Designing an antibody Fv against a VapC ribonuclease

The target is a VapC toxin family PIN domain ribonuclease from the Terrabacteria group.

Target sequence: MGGRGVVRRQFVDSSFYYALAKEEDPNHQIAAAAAAHKDVMFCTSRYVLAETMSLLTKRASKRTALKIANDVILSVETCLLDVTTTDFVDAWHLFAQYPDWDFDLIDAISFALMHREGIERALTFDYHFEQMGFTALPG

Starting Fv, numbered sequentially along each chain: VH: EVQLVESGGGLVQPGGSLRLSCAASGFTVSIIVMHWVRQAPGKGLEWVARINVVFGQTRYADSVKGRFTISADTSKNTAYLQMNSLRAEDTAVYYCSRLITEGDSLDSVWGQGTLVTVSS VL: DIQMTQSPSSLSASVGDRVTITCRASQDVEYNVAWYQQKPGKAPKLLIYSVTNLASGVPSRFSGSRSGTDFTLTISSLQPEDFATYYCQQKDGATWTFGQGTKVEIK

The predicted pose of the binder on its target:
């Protein structure tokens, strides 16, 4: 079974990067342990990068934001997935069609991207990933 | 309080068909993912099927593939399980279930179950 | 199908005891494991999702852990309301499966 022996891809959400970057975050230790796992290919998007940079610049410092970006998100070991025009349109429709759910547009872009890429696992502390049918890790 | 209510169970002969419904009552958000889980009398839980209406994905247990079809009507916030070619081993209480949010964590909502009996 | 082998099938314990229930997956399922509690005559209730996350309203005496393909539910100090049957569930791959259940009886 080729898929079972292949390195599993996991999509990394901004809530995970935020917790990883801030030592005082309640989820920091759990995030750090999960980031050390070696049999996983971590993937993300430029939209998650932008959101992470905005959050950390506002709530911590630009130095903290640049550190996580340079050391983790933009490292050669991170798979930076392109968000296509189709992904963005699909995300917009999802965002607009479910006004009674409170996931944001960045979340919707991640959901559309994960679906197209066939990525079922997300490193996140955002419950919307599980509710959208993905597996939320680390747990 | 959100409640799920299953209906459509009953007695049916082998080879027959039934359609189960799972409707939400009370306040709830729109269906994205819904499951069917069954439990034979005196036995454990068996997952049956899952639908994701956002991505149009369905998944089935091997024991029911080709015989059961899960669907949803999002305008009615209702899921369905069409069961064809029923067998004695399909006899069970059928539950529907979905996740909801409670603050910063998840909970599950389950119905009371509907009994399906397949007997000649 | 991925099988979940749950043990023990039943156990008896006193209030205050530490209770441990295990599941072994037939292949690597990573963190795609949940635990449910079912009381007689009731529908199952989610206790833990993604191995370690407590569902809403679940007391902190419940915890979950993973070692490879072995998954553990722990009740640190058993309470009278914990009398129930417990099921693990894997959610990796095309099909999902439950363990056969563990009935916990209070002495």

All structures and binding outcomes here are computed predictions, not experimental measurements.

With tyrosine in place of heavy-chain Val33 and leucine in place of light-chain Glu30, does the binder hold the target any differently? Yes, its predicted hold is far weaker. Val33 only grazed target Gln131, Met132 and Gly133, while Glu30 formed salt bridges with target Arg8 and Arg121. The variant cannot be placed reliably, so neither edit can be singled out. The starting design remains the parent.

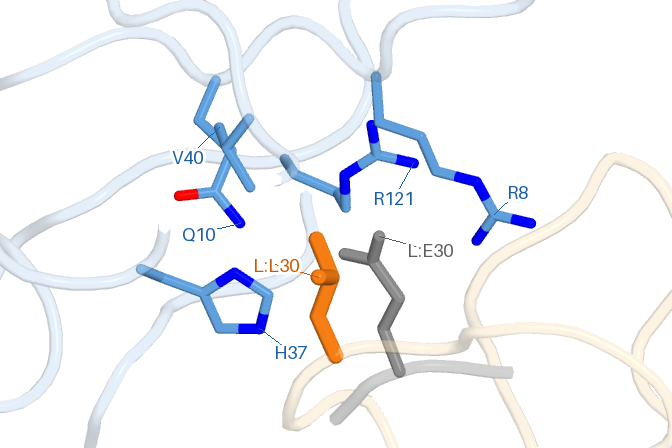
Leucine in place of light-chain Glu30 near target Arg8 and Arg121, with the old side chain gray, the new orange and the target blue. In every panel, a dashed line is a polar contact in that particular model; the text counts only contacts that most of the models share.

Do asparagine in place of heavy-chain Arg50 and glutamine in place of heavy-chain Phe55 make a stronger or weaker binder? Much weaker, by prediction. Arg50 hydrogen-bonded to the target's Gly133 backbone, and Phe55 lay against target Phe111, His115, Met132 and Phe134. Polar glutamine may suit that greasy patch poorly, but no dependable complex emerges to show it. Both edits are dropped.

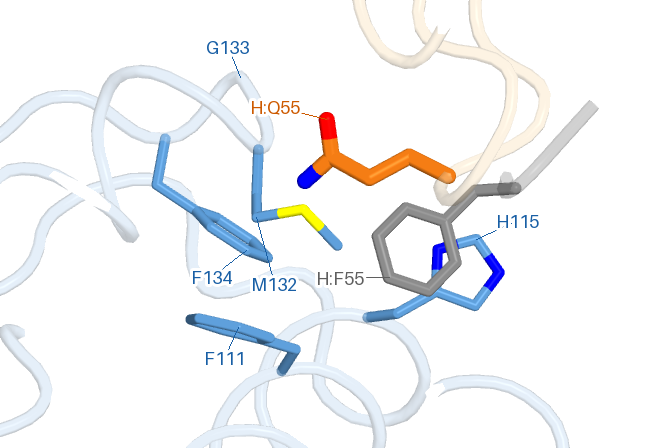
Glutamine in place of heavy-chain Phe55, beside target Phe111, His115, Met132 and Phe134.

Do glutamate in place of heavy-chain Val29 and tyrosine in place of light-chain Glu30 reduce binding? No, predicted binding increases. Glu29 keeps valine's contact with target Trp101 but loses target Asp100. Tyr30 trades the salt bridges for packing against target His37, so those charge pairs appear dispensable. This design becomes the parent.

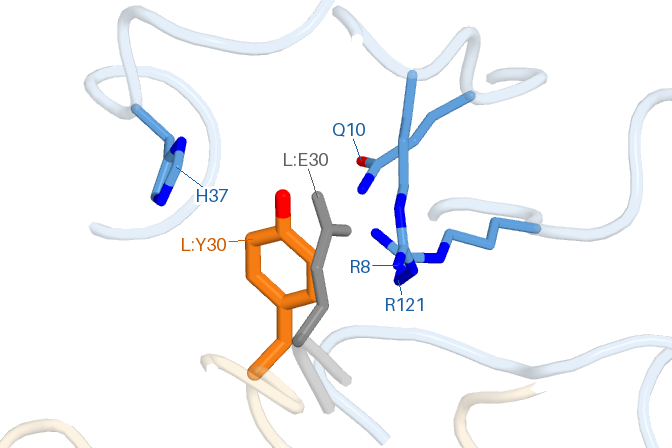
Tyrosine in place of light-chain Glu30, with target Arg8, Gln10, His37 and Arg121.

Is a design with threonine in place of heavy-chain Glu102 and tyrosine in place of light-chain Asp92 a downgrade? No, a predicted upgrade. Heavy-chain position 102 has no lasting contact either way. Asp92 paired with target Arg8 and Arg121; Tyr92 hydrogen-bonds to Arg8 and rests against Arg121 and target Leu137. A ring with a polar tip plausibly suits this mixed surface, though the edits share the credit. Both carry forward.

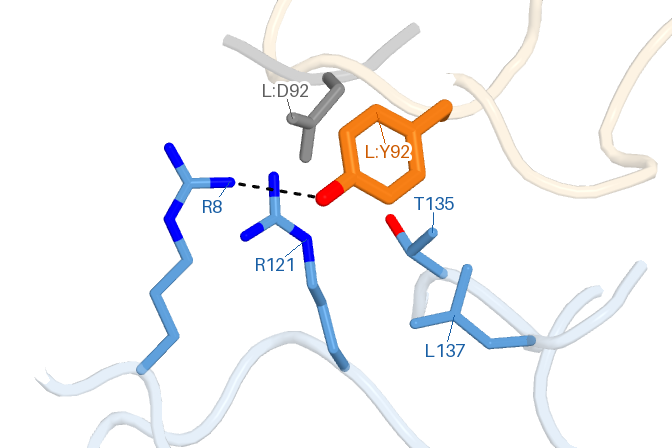
Tyrosine in place of light-chain Asp92, among target Arg8, Arg121 and Leu137.

Do glutamine in place of heavy-chain Phe55 and leucine in place of light-chain Tyr31 hurt or help? They greatly hurt predicted binding, leaving no trustworthy arrangement. Besides Phe55's packing, the parent had Tyr31 against target Ile30, Pro138 and Gly139, with a backbone hydrogen bond to Pro138. Gln55 has now featured in two collapses, though never alone. The parent stays.

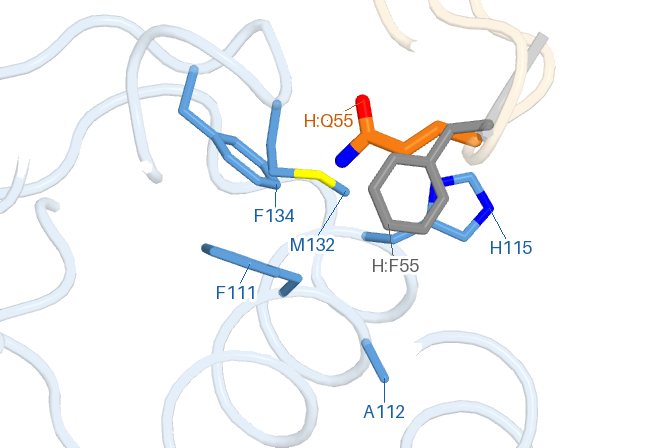
Glutamine in place of heavy-chain Phe55, facing target Phe111, His115, Met132 and Phe134.

Does the hold change with arginine in place of heavy-chain Thr28 and glycine in place of heavy-chain Ser30? Yes, it is predicted to loosen. Arg28 packs against target Asp100, which threonine only brushed, and bonds to its backbone. Gly30, however, loses serine's hydrogen bonds to target Asp100 and Trp101 and offers nothing in return, which may be the cost. Neither edit is kept.

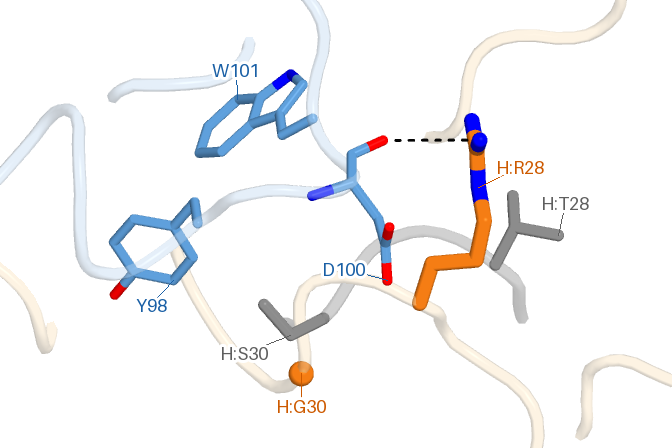
Arginine and glycine in place of heavy-chain Thr28 and Ser30, near target Tyr98, Asp100 and Trp101.

Is the binder stronger or weaker with isoleucine in place of both heavy-chain Val33 and light-chain Tyr49? Weaker, in the model. Ile33 packs more fully against target Met132 and Gly133. Framework residue Tyr49 packed against and hydrogen-bonded to target Tyr127, whereas Ile49 merely skims target Glu130, a loss that may outweigh the added packing. The parent stands.

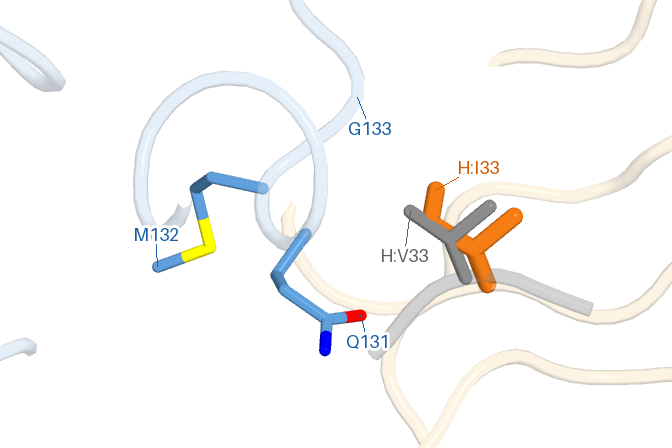
Isoleucine in place of heavy-chain Val33, beside target Gln131, Met132 and Gly133.

Do proline in place of heavy-chain Ser30 and arginine in place of heavy-chain Gly103 reduce binding? No, computed binding rises. Pro30 exchanges serine's hydrogen bonds for packing against target Tyr98 and Trp101, and aromatic faces often accommodate proline well. Arg103 reaches target Tyr127, where glycine had no steady contact. Either could explain the gain, which comes despite heavy-chain Arg50 losing its hydrogen bond. This is the new parent.

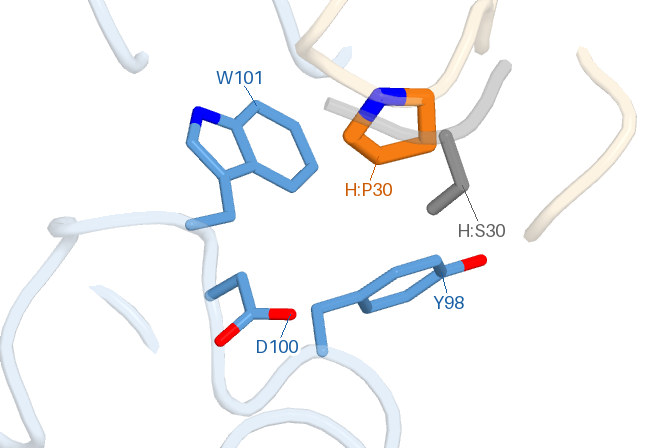
Proline in place of heavy-chain Ser30, with target Tyr98, Asp100 and Trp101.

Should aspartate in place of light-chain Gly93 count as a downgrade? No, it is a predicted upgrade from a single edit. Glycine scarcely met target Arg121; aspartate forms a salt bridge with it, apparently outweighing repulsion from nearby target Glu120. Heavy-chain Arg50 also regains its bond, and heavy-chain Gln57 engages target His115. Asp93 joins the parent.

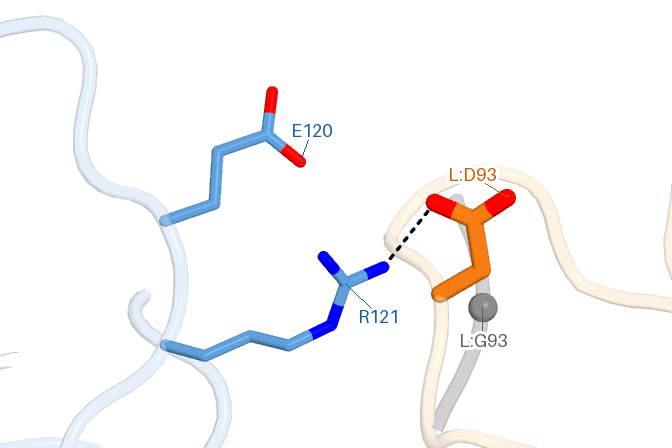
Aspartate in place of light-chain Gly93, next to target Glu120 and Arg121.

Does glycine in place of light-chain Asp28 hurt or help? Neither, by prediction. Aspartate's packing and hydrogen bond with target His37 disappear, so they seem to contribute little. The parent keeps Asp28.

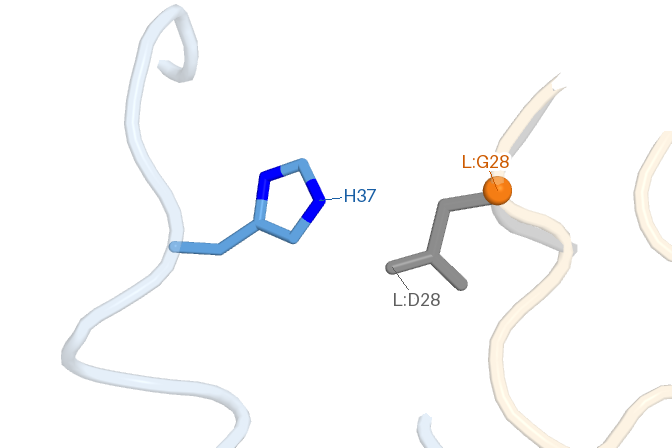
Glycine in place of light-chain Asp28, near target His37.

With alanine in place of heavy-chain Val33 and asparagine in place of heavy-chain Thr101, does the binder hold on differently? Yes, its modelled hold is much weaker. Ala33 loses only a glancing contact with target Gly133. Asn101 keeps the backbone hydrogen bond to target Gln131 and adds a bond to target Glu130. These contacts do not explain so large a fall. Both edits are discarded.

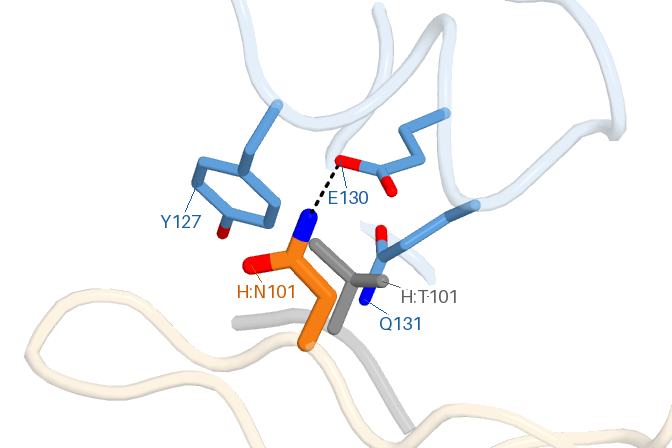
Asparagine in place of heavy-chain Thr101, with target Tyr127, Glu130 and Gln131.

Does leucine in place of heavy-chain Phe55 give a stronger or weaker binder? Neither; predicted binding is comparable. Leucine keeps target His115 and Phe134 and trades target Phe111 for Met132. This suggests the patch needs hydrophobic bulk, aromatic or not. The parent retains Phe55.

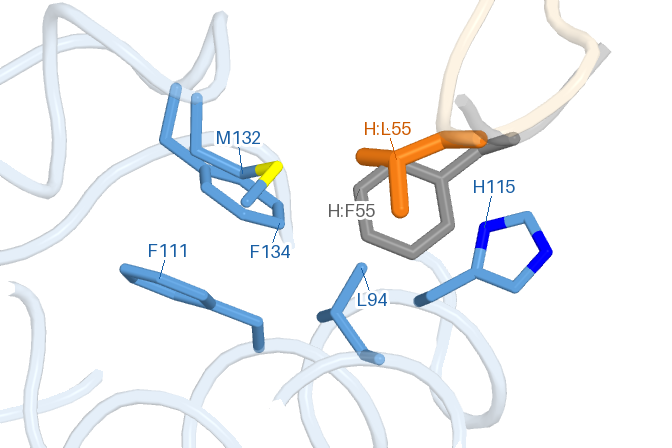
Leucine in place of heavy-chain Phe55, among target Phe111, His115, Met132 and Phe134.

Do phenylalanine in place of heavy-chain Glu29 and aspartate in place of light-chain Tyr30 reduce binding? Yes, predicted binding falls. Phe29 packs against target Trp101, which glutamate hardly touched, and target Gln131. Asp30 keeps target Leu137 and Pro138 but loses tyrosine's hydrogen bonds to target Gln10 and His37 and its packing against target Ala34 and His37, probably for lack of reach. Light-chain Asp93's salt bridge also goes. The parent is unchanged.

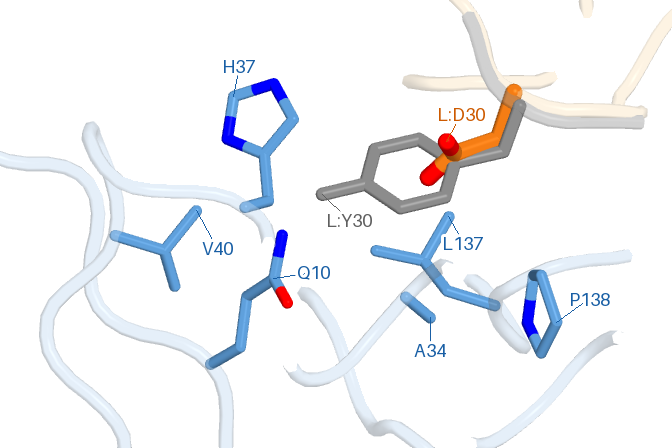
Aspartate in place of light-chain Tyr30, with target Gln10, Ala34, His37, Leu137 and Pro138.

Is a design with phenylalanine in place of heavy-chain Pro30 and tyrosine in place of light-chain Asp93 a downgrade? Yes, a large predicted one. Phe30 keeps target Tyr98 but loses target Trp101. Tyr93 hydrogen-bonds to target Arg8 and lies against target Arg121, but cannot form the salt bridge. Either loss may be responsible, and neither edit is kept.

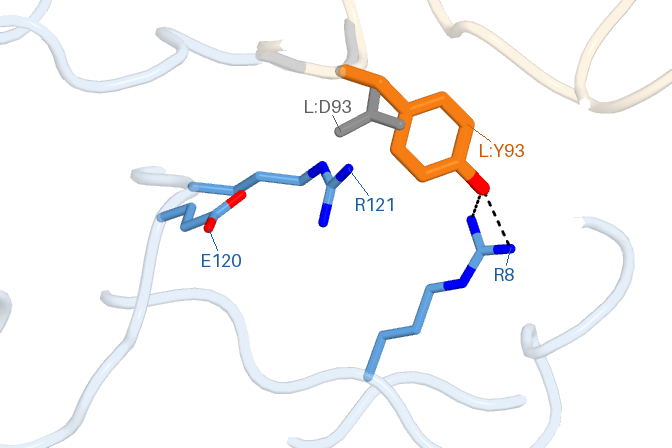
Tyrosine in place of light-chain Asp93, near target Arg8, Glu120 and Arg121.

The best design is the one that introduced Asp93. It carries heavy-chain Glu29, Pro30, Thr102 and Arg103 with light-chain Tyr30, Tyr92 and Asp93, and is predicted to bind far better than the start, through a confidently modelled interface.

Final sequence: VH: EVQLVESGGGLVQPGGSLRLSCAASGFTEPIIVMHWVRQAPGKGLEWVARINVVFGQTRYADSVKGRFTISADTSKNTAYLQMNSLRAEDTAVYYCSRLITTRDSLDSVWGQGTLVTVSS VL: DIQMTQSPSSLSASVGDRVTITCRASQDVYYNVAWYQQKPGKAPKLLIYSVTNLASGVPSRFSGSRSGTDFTLTISSLQPEDFATYYCQQKYDATWTFGQGTKVEIK

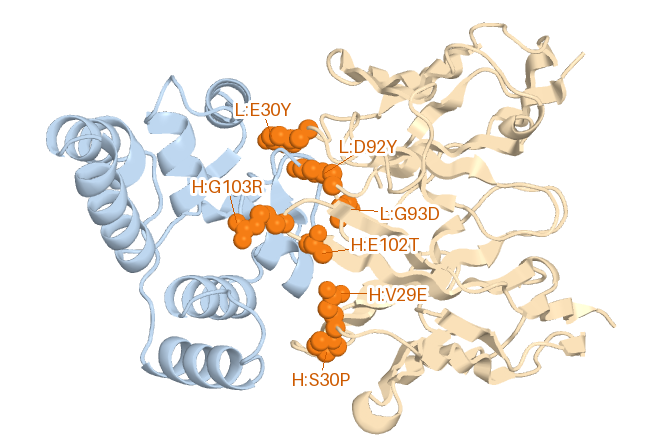
The final complex, with the target pale blue, the binder pale orange and side chains changed from the start as orange spheres.

The predictions favor a hydrophobic side chain at heavy-chain 55, against target His115 and Phe134, and an acid at light-chain 93, opposite target Arg121. With evidence only from paired edits, they also favor tyrosines at light-chain 30, 31 and 92 around target His37, Leu137 and Pro138, proline at heavy-chain 30 against target Tyr98 and Trp101, and arginine at heavy-chain 103 against target Tyr127. Light-chain Asp28 appears optional.

They argue against glutamine at heavy-chain 55, glycine or phenylalanine at heavy-chain 30, and replacing heavy-chain Val33, Arg50 or Thr101 or light-chain Tyr31 or Tyr49, although each of those edits was accompanied by another.